Scientist: How does this 66-residue minibinder sit on its target, a Bacillota fructokinase?

Target: MVLVTKSKSSPTPIFYRDADYHIEYSDELKYLIENTKIVHFSSWPISRNPSRSTVEILIDECKKYDVLVCYDPNYHSMIWERGHDGREYIKSLIAKVDIIKPSKDDAERIFGKDTPENQLNKFLDLGAKLVILTLGKDGAIVSNGEEIIRFNTLADEVVDTTGAGDAFWSGFYSGLIKGYTLKKSLELGFAVSAYKLRYVGAIVDLPDIETLKSMYDL

Starting binder: MEEIARRYQALFNVDPDNPFELERLEYDEKARVYIATYRDSDGITIVVRFTKEGNILLIHIELPEN

Computed backbone of the complex, before any changes:
């Protein structure tokens, strides 16, 4: 929720963070991992304890059960504790992550400016098994370390970027769950994201898969 | 909070013939997070942990039971 007050011009927007780091590890969470195929986390729960420790334990459990670990960095320096910007912590965690989807901005905030290919390789060198580097209007590059697959942007109209990352993940996971190949799952994720970008707000009623394929020549 | 949970439901409904439906919405008072559980007709389950502001913290996806 974005709170708009008389202090809208305040120089310091304050996210209310009271609930986003209180997740503690439990036997219930451990049991759920045993039955899980995909775990997805963002930077929010790893930015502070106790949720940081909980996510670390969950990731370690995921490796025991062949659970796919997916990470969305969505880096913002402001979510980390004072005196720490989280970059070194994120770098240390990447070796435990199967799929990471950094934006160009995430990569630059974590590693500094560099070419997209060098940024991709930095994530791979840290141990990520699949890197999905999004480049905005320049599309995306994806690699597992053996080859680079390039995707042109599918977005033809950008009205509101809110929720576009979540839309990508939802399409991507839906493809994986339905048994699509990696490439087709990526295409579906990018198509859902492109469709969402055309509309205001985070909630968009999606057309059926065949309509999406037709709209974006997939 | 139901509105936020339905927002995430819409994002996962890529296949309109087999939609995910919100099965359960809970509040974990100790962790101070909402837990939304979605299920499709094949029994595939998505669980989203999110803040009252709508920030996704964790997602996990489970296979259907035997």
């Amino acid at each position: 929720m974005v709170l708009v007050t008389k202090s809208k011009s305040s120089p310091t927007p304050i996210f209310y963070r009271d609930a986003d780091y209180h997740i503690e590890y439990s036997d219930e969470l451990k049991y759920l991992i045993e039955n899980t195929k995909i775990v997805h986390f963002s930077s929010w729960p790893i930015s502070r304890n106790p949720s940081r420790s909980t996510v670390e334990i969950l990731i370690d459990e995921c490796k025991k059960y062949d659970v796919l670990v997916c990470y969305d960095p969505n880096y913002h320096s402001m979510i980390w504790e004072r005196g720490h910007d989280g970059r070194e912590y994120i770098k240390s965690l990447i070796a435990k992550v199967d799929i990471i989807k950094p934006s160009k901005d995430d990569a630059e905030r974590i590693f500094g400016k560099d070419t997209p290919e060098n940024q991709l390789n930095k994530f791979l060198d840290l141990g990520a098994k699949l890197v999905i580097l999004t480049l905005g209007k320049d599309g995306a590059i994806v690699s597992n370390g053996e080859e680079i697959i390039r995707f042109n942007t599918l977005a033809d109209e950008v009205v509101d970027t809110t929720g576009a990352g979540d839309a990508f993940w939802s399409g991507f996971y839906s493809g994986l769950i339905k048994g699509y190949t990696l490439k087709k799952s990526l295409e579906l994720g990018f198509a859902v994201s492109a469709y969402k970008l055309r509309y205001v707000g985070a909630i968009v009623d999606l057309p059926d898969i065949e309509t999406l394929k037709s709209m974006y020549d997939l | 909070m139901e509105e936020i949970a339905r927002r995430y439901q819409a994002l996962f409904n890529v296949d309109p013939d087999n939609p995910f439906e919100l099965e359960r919405l809970e509040y974990d008072e100790k962790a101070r997070v909402y837990i939304a559980t979605y299920r499709d007709s094949d029994g595939i389950t998505i669980v989203v942990r999110f803040t009252k502001e709508g920030n996704i913290l964790l997602i996990h996806i489970e296979l259907p039971e035997n």

Colleague: Its fourth strand pairs with the target strand running from Lys37 to Ser42, while its first helix and the following loop lie against target residues including Ala167, Ser170 and Ile209. These structures and all changes in binding are computed, not measured.

Scientist: I'm tempted to drop the binder variant Ile61→Lys with Glu62→Asp. Would I miss a better binder?

Colleague: No, predicted binding declines sharply, with no reliable pose. Glu62 only grazes the target, but Ile61 sits against target Ile38, Tyr173 and Ile177, where a charge is probably unwelcome.

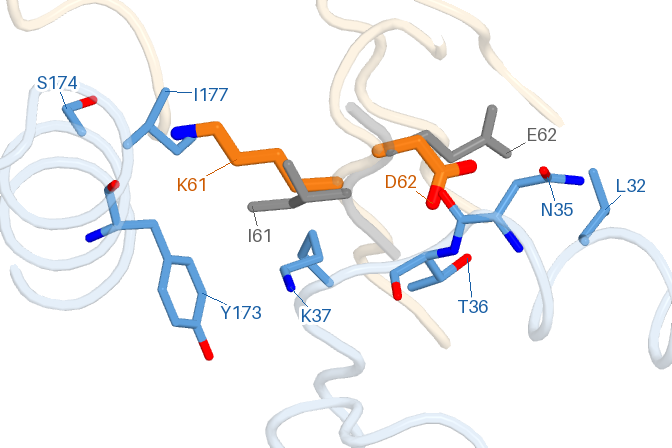
Ile61→Lys and Glu62→Asp overlaid on the earlier pose near target Lys37, Tyr173 and Ile177, with old side chains gray, new ones orange and target residues blue. Each close-up shows one of several predicted models, with close polar atoms joined by dashes; the text goes by what most predictions agree on, which may be fewer bonds.

Scientist: Would ordering Tyr8→Trp with Ala31→Arg give me a better binder?

Colleague: No, a worse one is predicted, and its placement is uncertain. Tyr8 skims target Asp166, and Ala31 rests on target Ile23. Either larger replacement might crowd the interface.

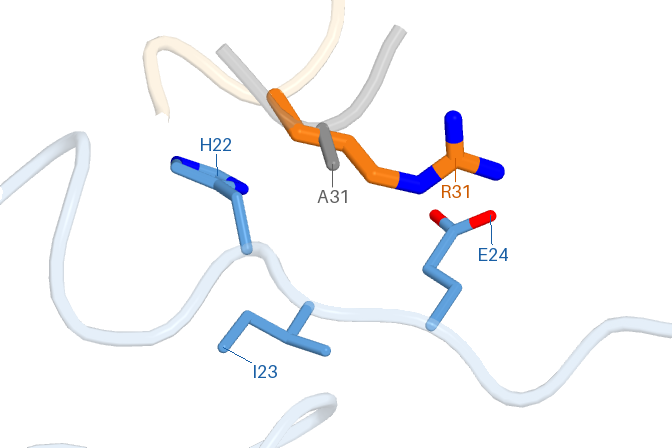
Ala31→Arg near target His22, Ile23 and Glu24.

Scientist: Determine whether binding rises after Ala31→Ser with Ile44→Thr.

Colleague: It rises in the prediction, so this becomes the parent sequence. Both small polar residues keep their predecessors' contacts, Ser31 with target Ile23 and Thr44 with target Ile177. Binder Arg32 also reaches target His22, but neither mutation can be credited alone.

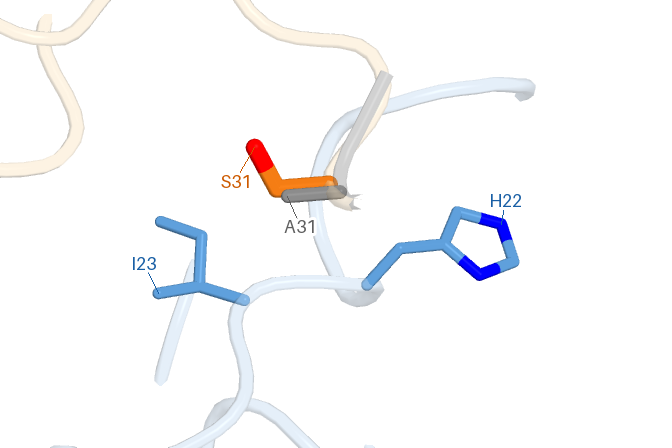
Ala31→Ser beside target His22 and Ile23.

Scientist: Tell me what Lys30→Val with Leu58→Tyr does to affinity.

Colleague: It greatly lowers predicted affinity, and no dependable pose emerges. Valine cannot keep Lys30's salt bridge to target Glu24, and tyrosine may be too bulky where the binder's Leu58 meets target Phe41 and Leu58.

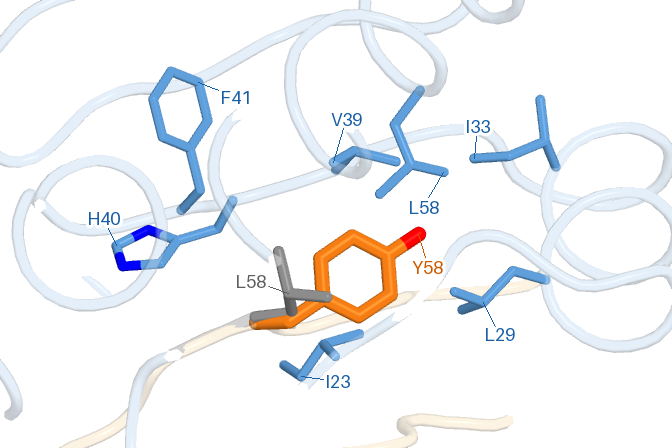
Leu58→Tyr overlaid on the earlier pose near target Phe41 and Leu58.

Scientist: Does Lys30→Arg alone give better affinity than the parent sequence?

Colleague: No, about equal predicted affinity. Arginine loses the bridge to target Glu24 and just brushes His22, while binder Leu11 gains a backbone hydrogen bond to target Ser170. The bridge looks dispensable.

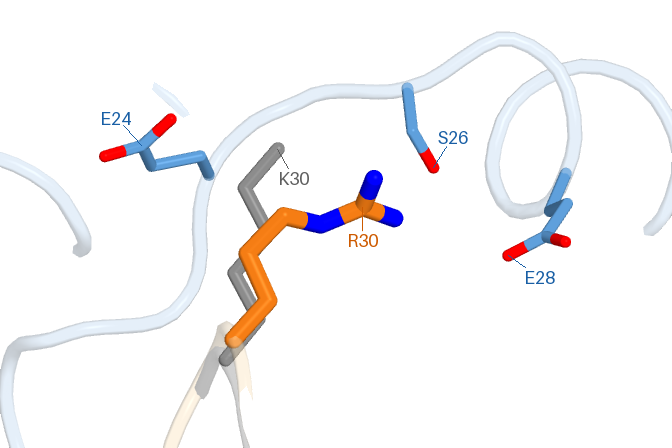
Lys30→Arg near target Glu24, Ser26 and Glu28.

Scientist: Would I lose a better binder by dropping Val14→Tyr with Ile59→Gln?

Colleague: No, computed binding declines. Tyr14 keeps valine's contacts with target Ser174 and Ile209 and adds hydrogen bonds to both, while Gln59 preserves the backbone pairing with target His40. However, binder Asp15 loses packing on target Lys178, and binder Leu58 on target Phe41, which may outweigh those gains.

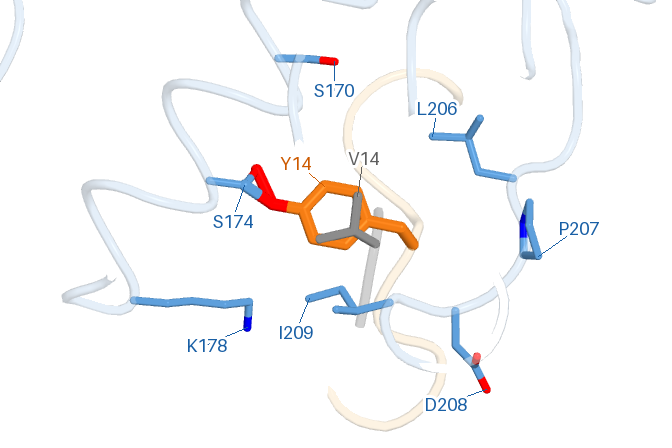
Val14→Tyr near target Ser174, Leu206 and Ile209.

Scientist: Would ordering Ile61→Ala improve on what I have?

Colleague: No, it is predicted to be far worse, with no convincing pose. Alanine could still make the backbone bonds to target Lys37 and Ile38, so the likely loss is isoleucine's hydrophobic bulk against target Ile38, Tyr173 and Ile177.

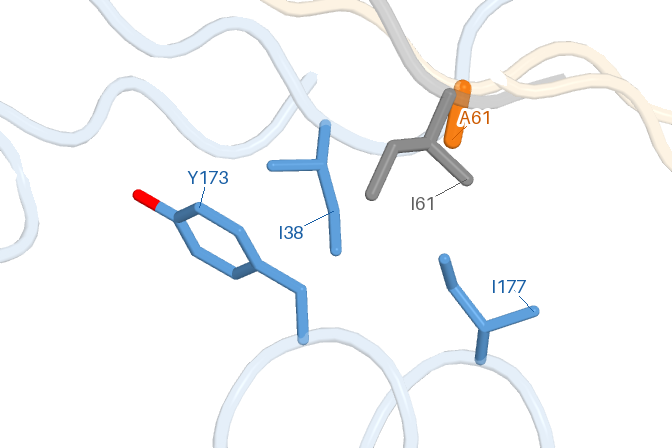
Ile61→Ala beside target Ile38, Tyr173 and Ile177.

Scientist: Does binding rise after Glu62→Asp alone?

Colleague: No, the prediction stays flat. The shorter acid trades contact with target Asn35 for a hydrogen bond to Thr36. That points to Ile61→Lys as the damaging mutation in the first variant.

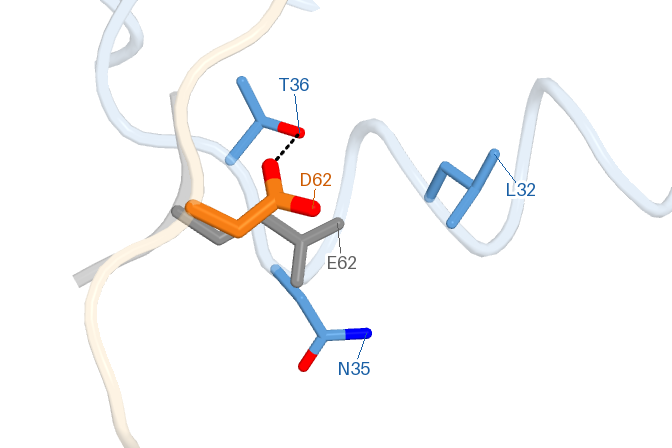
Glu62→Asp near target Leu32, Asn35 and Thr36.

Scientist: What does Ala10→His with Ile59→Lys do to affinity?

Colleague: It lowers modelled affinity steeply and leaves the pose unresolved. Ala10 lies just within reach of target Ile203, Val204 and Leu206, and Ile59 pairs with target His40. Crowding by histidine or a charge in the paired strand could be responsible.

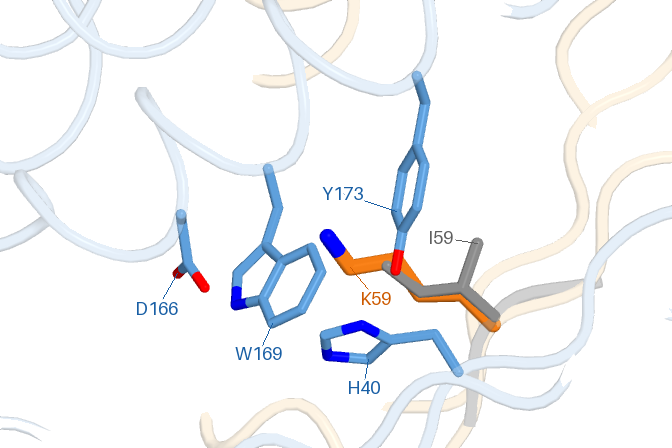
Ile59→Lys near target His40, Trp169 and Tyr173.

Scientist: Does Leu11→Gln with Asn55→Met beat the parent sequence?

Colleague: No, predicted affinity is about equal. Met55 keeps the contact with target Trp44. Gln11 leaves target Asp166, hydrogen-bonds to Ser170 and reaches Val192, Ile203 and Leu206. The pose shifts, and binder Arg7 gains a salt bridge to target Asp205 while binder Asp15 loses its bridge to Lys178, so the changes may cancel.

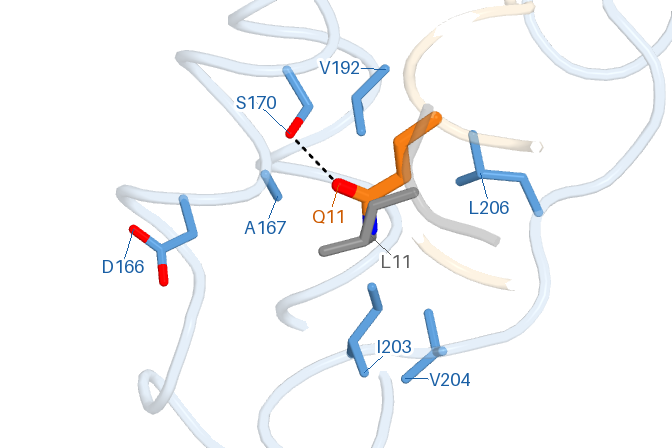
Leu11→Gln near target Ala167, Ser170 and Ile203.

Scientist: I'm tempted to drop His60→Phe. Would that mean missing a better binder?

Colleague: Yes, keep it; it is predicted to bind far better and becomes the parent sequence. Histidine rests only on target Leu58, whereas phenylalanine also reaches target Leu29, Leu32, Ile33, Thr36 and Val39. A nonpolar ring appears to fill this largely hydrophobic pocket well. Binder Arg49 also gains a salt bridge to target Glu28.

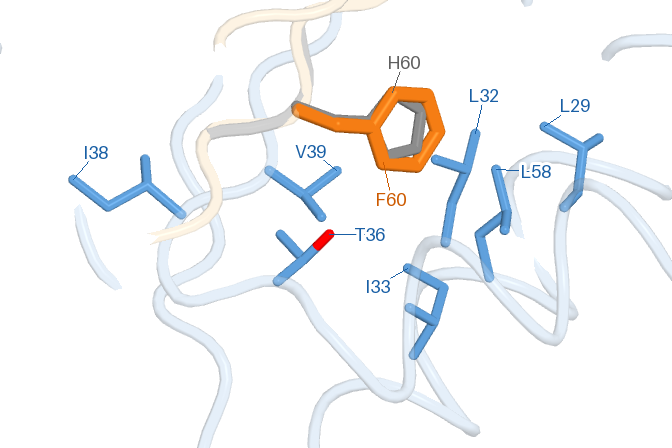
His60→Phe among target Leu29, Leu32, Ile33, Val39 and Leu58.

Scientist: Would ordering Thr44→Ile with Glu62→Pro get me a better binder?

Colleague: No, a worse one is expected. The restored isoleucine lacks threonine's steady contact with target Ile177, and Pro62 loses target Asn35. Proline has no backbone NH and may distort the pairing strand. The first helix's contacts also rearrange, so the cause is unclear.

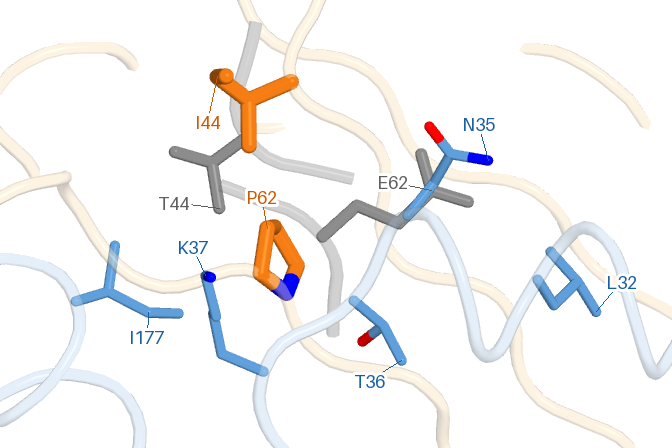
Thr44→Ile and Glu62→Pro near target Asn35, Lys37 and Ile177.

Scientist: Determine whether binding rises after Val14→Ala with Lys30→Arg.

Colleague: No, predicted binding falls. Ala14 keeps the packing and backbone bond to target Ile209, Arg30 again loses the bridge to target Glu24, and binder Phe12 loses target Tyr173. Since Lys30→Arg is neutral in an earlier parent sequence, the smaller side chain at 14 is the likelier cause.

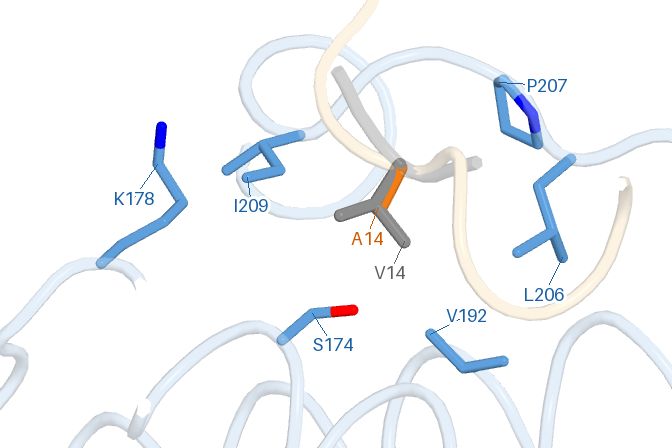
Val14→Ala near target Ser174, Leu206 and Ile209.

Scientist: Tell me what Val33→Glu with Leu63→Phe does to affinity.

Colleague: It leaves computed affinity about unchanged. Glu33 sits more firmly on target Ile23, and Phe63 adds target Ile38 to leucine's contacts with Lys37 and Ile177. Binder Glu65 gains a bridge to target Lys37, perhaps offset by binder Arg49 losing its bridge to Glu28.

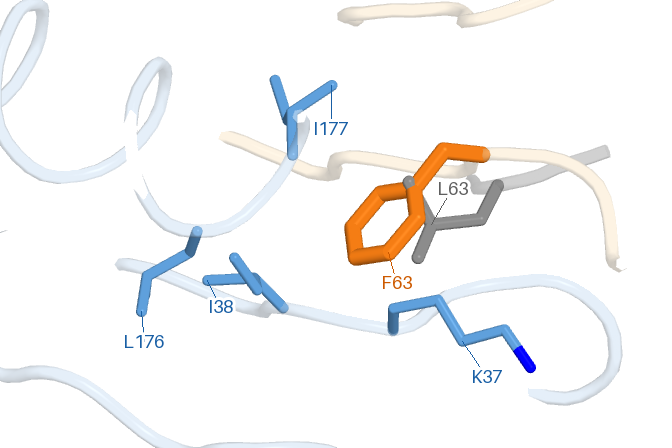
Leu63→Phe beside target Lys37, Ile38 and Ile177.

Scientist: Does Glu53→Trp with Phe60→Leu give better affinity than the parent sequence?

Colleague: No, poorer predicted affinity. Position 53 moves from target Tyr16 to Met1, and Leu60 retains only target Leu32 from the pocket. Hydrophobicity without the ring's reach seems insufficient, though tryptophan may share the blame.

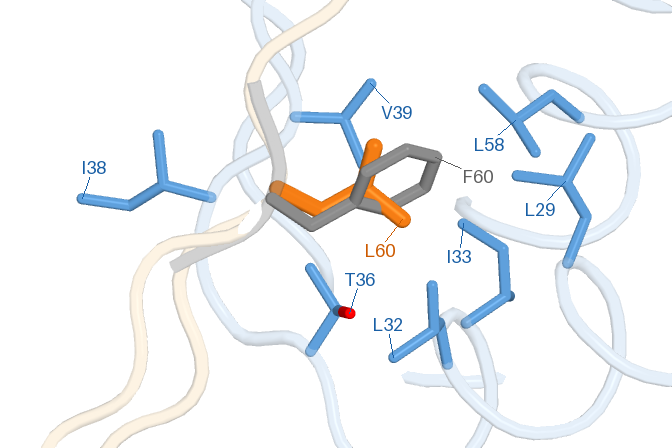
Phe60→Leu among target Leu29, Leu32, Ile33 and Val39.

Scientist: If I drop Val48→Ile with Asn55→Arg, do I miss a better binder?

Colleague: Yes, predicted binding improves, making this the parent sequence. Neither residue at 48 contacts the target steadily. Arg55 keeps asparagine's contact with target Trp44 and adds a salt bridge to target Asp20. That bridge is a plausible explanation, but Ile48 could help within the binder's fold.

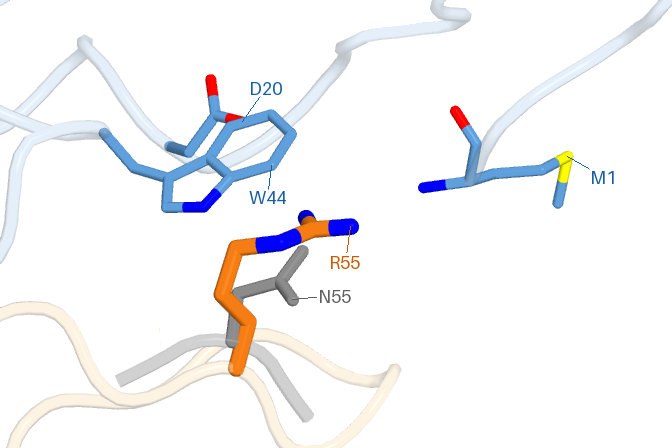
Asn55→Arg beside target Asp20 and Trp44.

Scientist: Would ordering Thr44→Glu with Thr51→Gln give me a better binder?

Colleague: No, a far worse one is predicted. Glu44 stays on target Ile177 and gains a bridge to Lys37, but Gln51 largely loses threonine's packing on target Ala19 and Asp20. Binder Leu11 also leaves target Asp166 and Ala167. These contacts don't fully explain so large a fall.

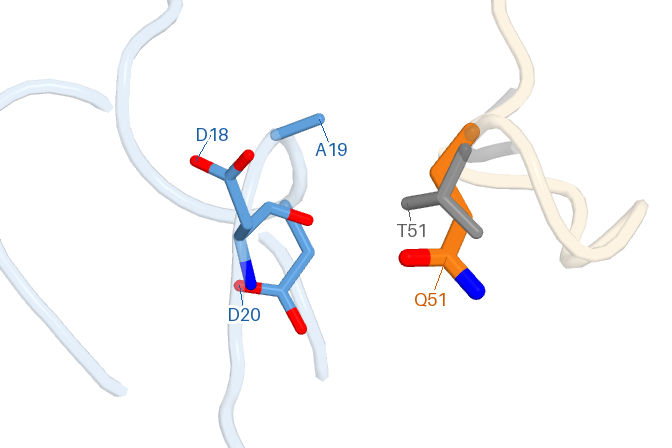
Thr51→Gln near target Asp18, Ala19 and Asp20.

Scientist: Which design is best overall?

Colleague: The one carrying Ala31→Ser, Ile44→Thr, Val48→Ile, Asn55→Arg and His60→Phe. It is predicted to bind far better than the start, with a confidently modelled interface.

Final binder: MEEIARRYQALFNVDPDNPFELERLEYDEKSRVYIATYRDSDGTTIVIRFTKEGRILLIFIELPEN

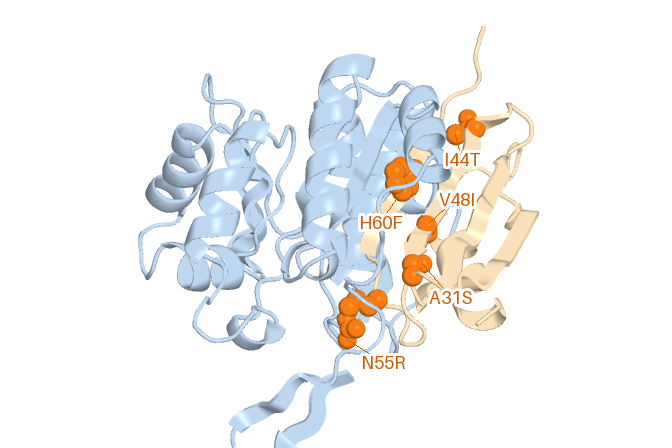
The whole final complex, with the target pale blue, the binder pale orange and side chains that differ from the start as orange spheres.

Scientist: So what does this target want from a binder?

Colleague: The predictions favor a strand, binder residues 57 to 61, paired with the target's backbone and anchored by hydrophobic side chains. The clearest needs are Phe60, filling the pocket around target Leu29, Leu32 and Val39, and Ile61, against target Ile38, Tyr173 and Ile177.

With evidence only from paired mutations, they also favor keeping Leu58, Ile59 and Val14, small polar residues at binder positions 31 and 44, Thr51, and an arginine at 55 facing target Asp20. Conservative swaps at binder positions 30 and 62 are tolerated.

They argue against shrinking either anchor, and more tentatively against lysine or proline in the pairing strand. An added hydrogen bond or salt bridge is no guarantee of better predicted binding, especially when packing is lost elsewhere.